User: The target is a bacterial HEPN domain-containing protein.

Target sequence: MNEKKLKAAISEAERFLSRAKELGKLLSEQEKKRIPGEIFYRDHFPKECGSVRRASMDLTRALSDLRRYD

Starting minibinder: NPLFKFLSSELKKIVKEYNKTGKEMEAYNKFDALVSGFSTDTYDYLDYALFFMIDNSNEAAWGPAYKGIEMVAKAQ

Predicted structure:
Amino acid sequence: MNEKKLKAAISEAERFLSRAKELGKLLSEQEKKRIPGEIFYRDHFPKECGSVRRASMDLTRALSDLRRYD
Amino acid sequence: NPLFKFLSSELKKIVKEYNKTGKEMEAYNKFDALVSGFSTDTYDYLDYALFFMIDNSNEAAWGPAYKGIEMVAKAQ
């Protein structure tokens, strides 16, 4: 297992966690303010959703690289 | 808006290829190449649009994705 790949995976995991926690706070705050009968749309936080999805894909790539034989 | 048309066309191509192959990471790598010249803040709206299109196969429901692309095109 390559040290540089491990450090990269740790870095991406930390970045994903930070962005996921931020979105989680926004979703929790939105749920507390929700009006009964209101239609909840997944895209209330499109920028933050995109940020989390991108970080998740970057982490997947780093984990895949970590497991490869080089 | 030419940029909106370009980005919409390119994202649709990526999604169409993903639907044929099922290879999510290959689609994401093509997306990375497409957006390499944009700022990080605008990337997030394009990331949203791409994954909305992937998650919603019915193109009639793609309004939110197109809104994200529009925001990027107008910010440039």

The structures and outcomes discussed here are a model's predictions, plausible but not verified by measurement.

Y28V changes Tyr28 in helix 2 of the starting binder, which has no reliable placement on the target. Is it an upgrade for binding?

Model: No, it's a predicted downgrade, so the start remains the baseline. The valine variant can't be placed reliably either, leaving no contacts to explain the difference.

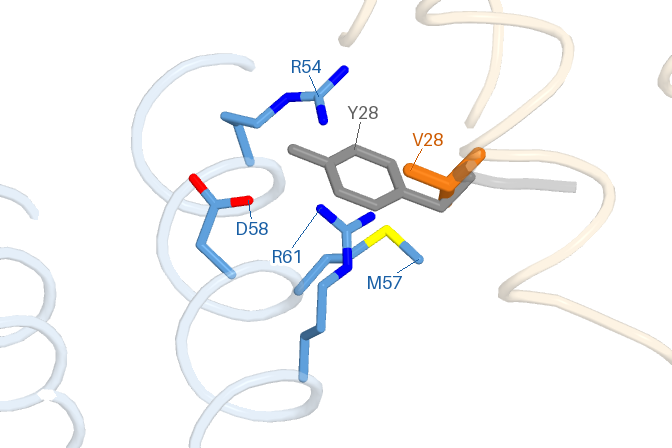
Y28V is shown with the old side chain in gray, the new one in orange, and target Arg54, Met57, Asp58 and Arg61 in blue. Throughout, dashed lines are the polar contacts of just the one model drawn; the discussion ignores those that don't recur across predictions.

User: Y43K replaces Tyr43 in binder helix 3, whose contacts are equally uncertain. Would the variant bind any differently?

Model: Yes, it is predicted to bind far more strongly, and becomes the baseline. The binder now docks in a defined way, with Lys43 against target Arg54. Two neighboring positive charges hardly explain a gain, so removing the bulky ring may be what matters.

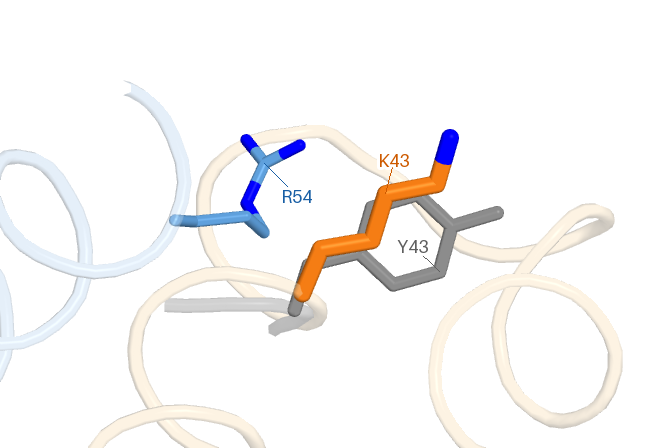
Y43K is shown beside target Arg54.

User: In the binder, Glu24 rests on target Met57, Met25 meets target Met57, Thr60 and Arg61, and Pro64 has no stable contact. What's the likely effect of E24I/M25I/P64E?

Model: Likely a large loss in binding. Ile24 still meets Met57, Ile25 keeps only Thr60 and Arg61, and Glu64 finds no partner. Binder Tyr28 also loses its hydrogen bond to the target's Arg54 backbone. The branched isoleucines may seat helix 2 poorly, though no change is isolated.

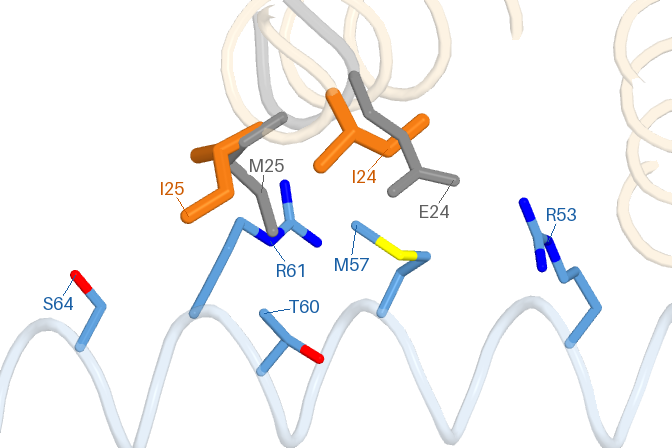
E24I and M25I are shown with target Met57, Thr60 and Arg61.

User: Binder Tyr28 lies against target Arg54, Met57 and Asp58, hydrogen-bonding to Asp58 and the Arg54 backbone. How would you describe the impact of Y28L on binding?

Model: Strongly negative, most likely. The model no longer settles on a docking position. Leucine has neither the ring nor the hydroxyl, which suggests that tyrosine's mix of packing and hydrogen bonding anchors helix 2.

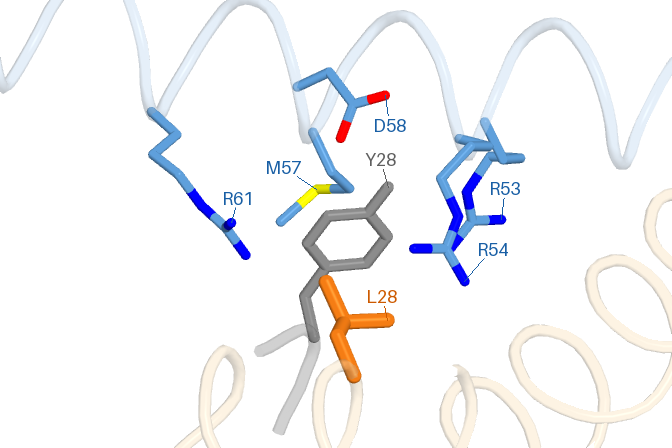
Y28L is shown among target Arg54, Met57 and Asp58.

User: Asp47 in binder helix 3 forms a salt bridge with target Arg53, touches target Arg54 and hydrogen-bonds to its backbone. Is D47W an upgrade over the baseline?

Model: No, it's a predicted downgrade. Trp47 spreads over target Gly50, Arg53, Arg54 and Met57, but both polar links disappear, as does binder Tyr28's backbone hydrogen bond. Broader packing apparently can't replace an acid beside these arginines.

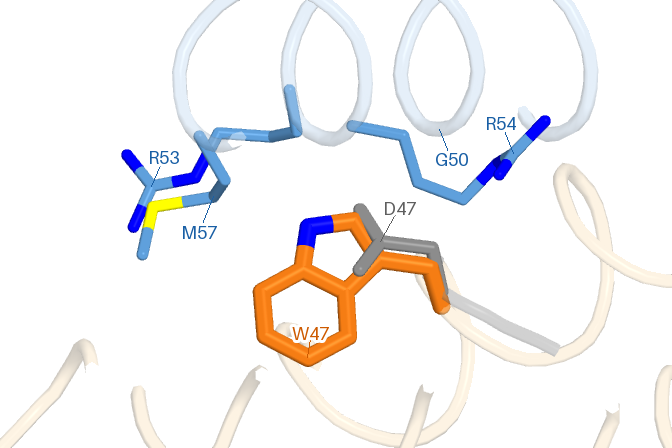
D47W is shown with target Gly50, Arg53, Arg54 and Met57.

User: N1M replaces the binder's Asn1, a loop residue with no lasting target contact. Would binding differ?

Model: Yes, it is expected to be far weaker. Met1 makes no stable contact either, yet the binder shifts, losing hydrogen bonds from Tyr28 to target Asp58 and from Asp44 to target Ser51. The contacts don't explain why it moves.

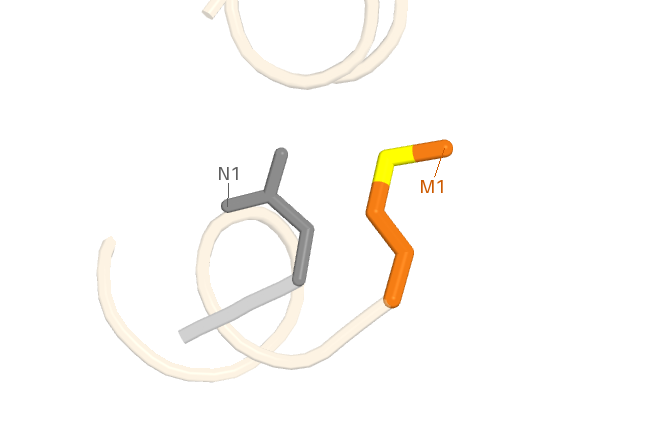
N1M is shown with no target residue near enough to draw.

User: E24D/M25F/Y28H changes three binder residues that touch target Met57, including the hydrogen-bonding Tyr28. What's the likely effect?

Model: Likely a large loss in binding. Asp24 only grazes Met57, while Phe25 keeps methionine's partners. His28 touches Met57 and hydrogen-bonds to target Asp58 and Arg61, but misses target Arg54. Binder Phe31 and Phe51 gain packing, whereas Asp44 loses its bond to target Ser51. Histidine's shorter reach may contribute, although the three effects can't be separated.

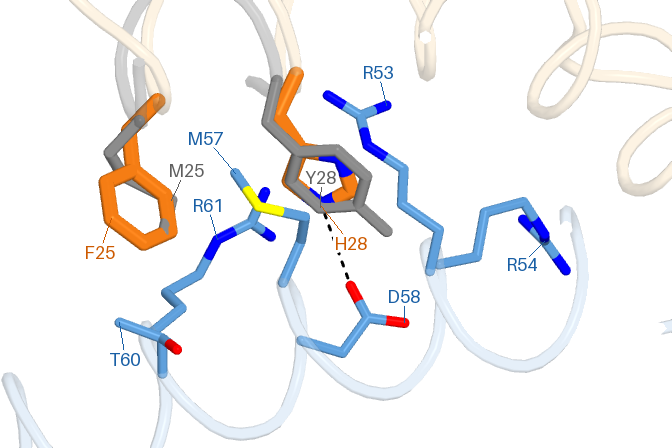
M25F and Y28H are shown with target Arg54, Met57, Asp58 and Arg61.

User: Binder Asp44 touches target Lys47, hydrogen-bonds to target Ser51 and forms a salt bridge with target Arg54. Binder Glu24 rests on target Met57, and Leu50 brushes target Arg53. How would you describe the impact of E24T/D44L/L50D?

Model: Very negative, according to the prediction, with no dependable docking left. Leucine can make neither of Asp44's polar interactions, a plausible cause, though the other changes may share responsibility.

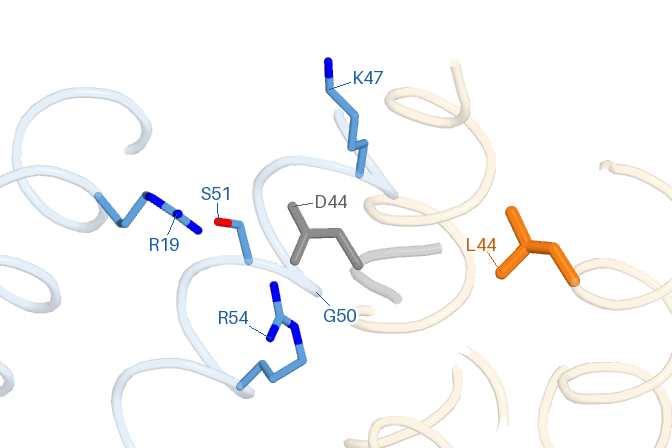
D44L is overlaid on the baseline's pose, near target Arg19, Lys47, Ser51 and Arg54.

User: Binder Asp41 and Asp47 pair with target Lys47 and Arg53 respectively, while binder Pro64 has no regular partner. Is D41W/D47W/P64Q an upgrade?

Model: No, it's a steep predicted downgrade. Trp41 lies against target Lys47, Trp47 covers target Arg53, Arg54 and Met57, and Gln64 stays unengaged. Binder Asp44 picks up a salt bridge to Lys47, but that probably can't offset removing two acids from this positive surface.

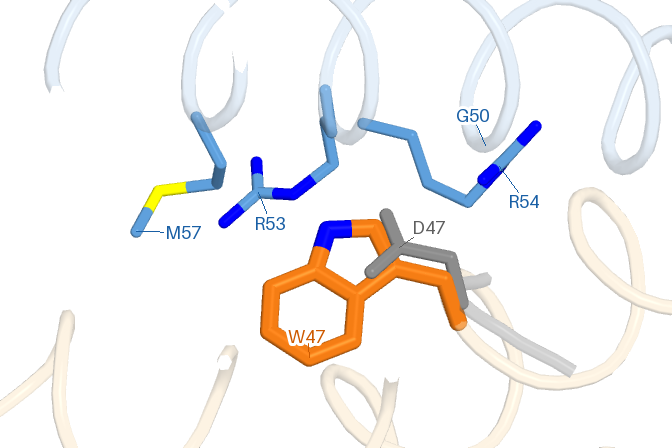
D47W is shown facing target Gly50, Arg53, Arg54 and Met57.

User: Binder Tyr28 hydrogen-bonds to target Arg54 and Asp58, Phe31 skims that arginine, and Asp41 pairs with target Lys47. What's the likely effect of Y28K/F31W/D41E?

Model: Likely a major loss in binding, with the binder's position too uncertain to assign contacts. Swapping the tyrosine for a positive charge near target arginines is a reasonable suspect, but it isn't tested alone.

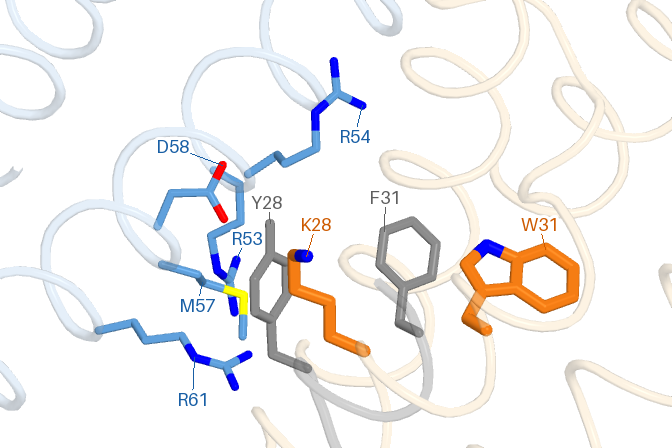
Y28K and F31W are shown with target Arg54, Met57, Asp58 and Arg61.

User: Binder Glu10, in helix 1, has no stable contact, Thr40 grazes target Arg19 and Arg54, and Leu50 brushes target Arg53. How would you describe the impact of E10K/T40E/L50F?

Model: Negative, most likely. None of the new side chains holds on to the target. Binder Asp32 and Asp47 gain salt bridges to target Arg54, but that arginine loses its contact with binder Lys43 and its backbone bond to binder Tyr28. This rearrangement may be unfavorable, though its cause is unclear.

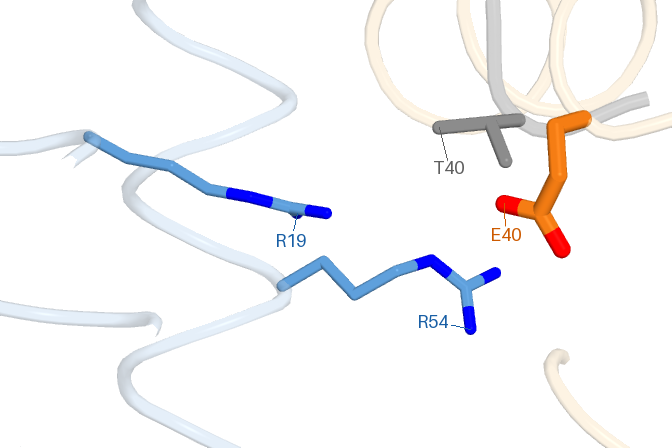
T40E is shown with target Arg19 and Arg54.

User: Binder Thr40 lightly touches target Arg19 and Arg54, Asp47 links to target Arg53 and Arg54, and Gly68, in helix 4, has no persistent contact. Is T40E/D47E/G68V an upgrade?

Model: Yes, it's a predicted upgrade, and all three changes join Y43K in the baseline. Glu40 forms a salt bridge with target Arg54, Glu47 keeps the Arg53 bridge while lying against target Gly50, Arg53 and Arg54, and Val68 just reaches target Pro46. Longer acids may reach the arginines more comfortably. No single change earns the credit, and Glu40's lack of contact in the previous variant suggests that context matters.

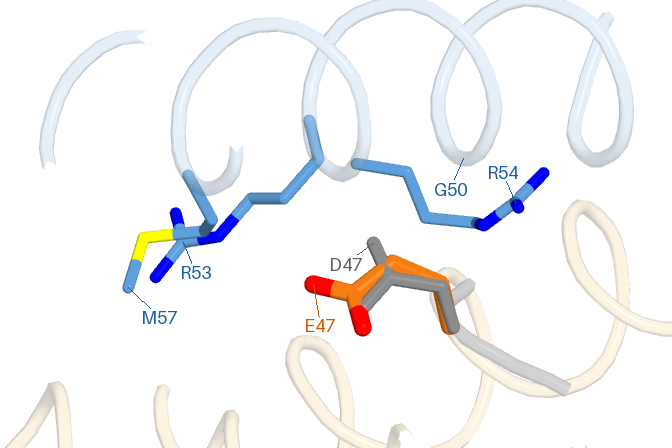
D47E is shown with target Gly50, Arg53, Arg54 and Met57.

User: Binder Met25 lies against target Met57, Thr60 and Arg61, Lys43 against target Arg54, and Phe51 against target Arg53. Would M25H/K43D/F51Y bind any differently?

Model: Yes, more weakly in the model. Asp43 forms a salt bridge with Arg54 and Tyr51 stays on Arg53, but His25 retains only a faint contact with Met57. Losing methionine's packing may outweigh the improved charge pairing.

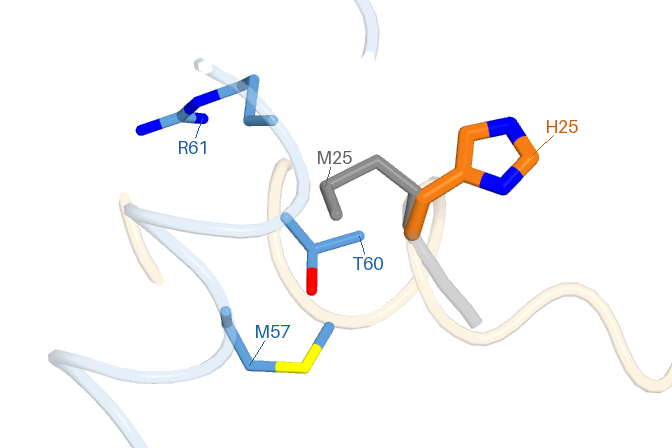
M25H is shown with target Met57, Thr60 and Arg61.

User: Binder Asp32 pairs with target Arg61 while sitting near target Asp58. Binder Glu47 forms a salt bridge with target Arg53, which binder Phe51 also touches. What's the likely effect of D32L/E47K/F51Y?

Model: Likely a large loss in binding, and no trustworthy arrangement emerges. Two salt-bridging acids are gone, and the binder's new lysine could repel Arg53, so poor charge matching is a probable reason.

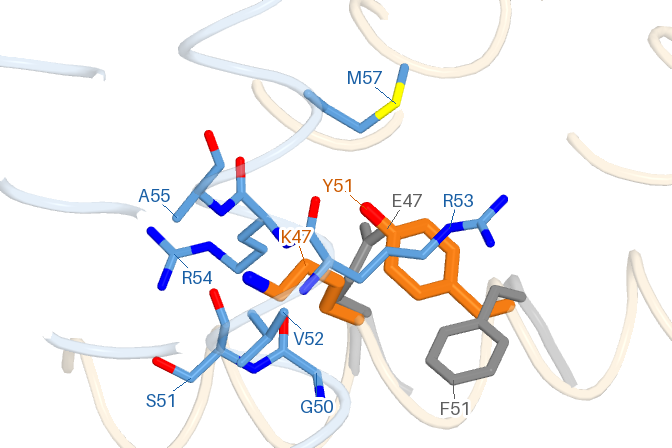
E47K and F51Y are overlaid on the baseline's pose, near target Gly50, Arg53 and Arg54.

User: Binder Tyr28 now contacts target Arg54, Met57, Asp58 and Arg61, Tyr45 covers target Pro46 and Lys47, and the binder's terminal Gln76 has no stable contact. How would you describe the impact of Y28E/Y45I/Q76A?

Model: Negative, most likely. Glu28 keeps only Met57, Ile45 keeps only Lys47, and Ala76 adds no contact. Both lost rings may matter, and an acid seems a poor substitute for Tyr28 even on this positive surface.

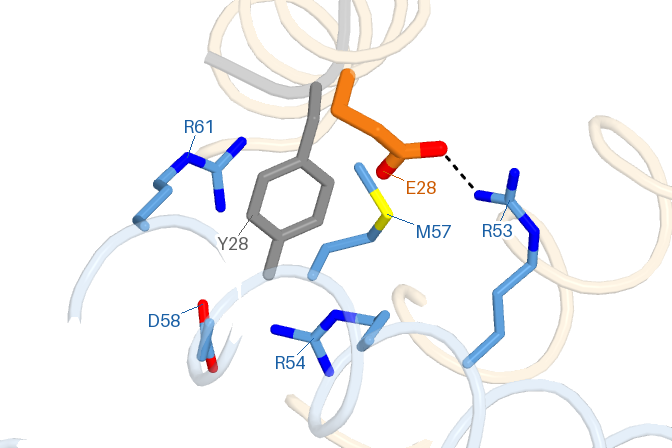
Y28E is shown among target Arg54, Met57, Asp58 and Arg61.

User: S57P replaces Ser57, a binder loop residue with no consistent target contact. Is it an upgrade?

Model: No, it's predicted to be a sideways move, so the baseline stays. Pro57 doesn't engage the target either, and the loop presumably tolerates its rigidity.

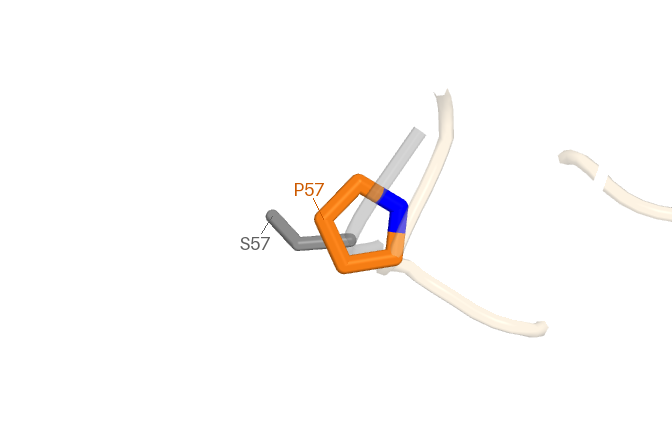
S57P is shown with no target residue within drawing range.

User: Which design comes out best overall?

Model: The variant carrying T40E/Y43K/D47E/G68V, which is predicted to bind far better than the start through a confidently modelled interface.

Its sequence: NPLFKFLSSELKKIVKEYNKTGKEMEAYNKFDALVSGFSEDTKDYLEYALFFMIDNSNEAAWGPAYKVIEMVAKAQ

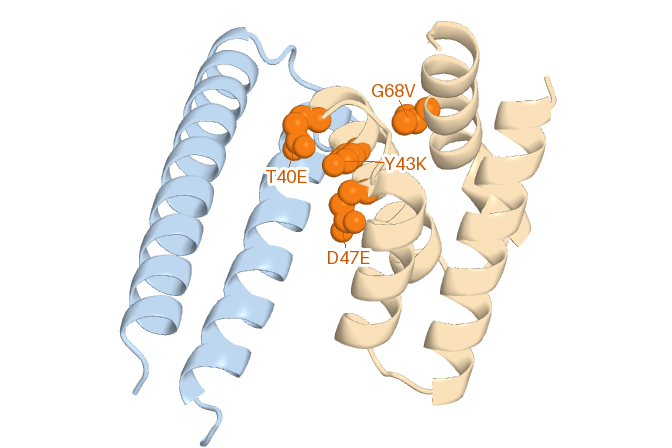
The whole complex shows the target in pale blue and the binder in pale orange, with the T40E/Y43K/D47E/G68V side chains as orange spheres.

User: What does this target want from a binder?

Model: The predictions favor an acidic helix 3 facing the target's positive residues. Binder Glu40 pairs with target Arg54, Asp41 with target Lys47, Asp44 with target Arg19 and Arg54, and Glu47 with target Arg53. Aromatic rings border these pairs, with binder Tyr45 and Tyr48 on target Pro46, and Phe51 on target Arg53. At binder position 43, lysine is strongly favored over tyrosine despite its charge.

On helix 2, they favor Tyr28 for its ring and its hydrogen bonds to target Asp58 and the Arg54 backbone. Beside it, the binder's flexible Met25 covers target Met57, Thr60 and Arg61, while Glu24 and Asp32 pair with target Arg53 and Arg61 respectively.

They disfavor replacing Tyr28 and trading salt-bridging acids for hydrophobic or positive side chains, although much of the evidence on the acids comes from combined changes. Even positions outside the interface need care, as the large predicted loss with N1M shows.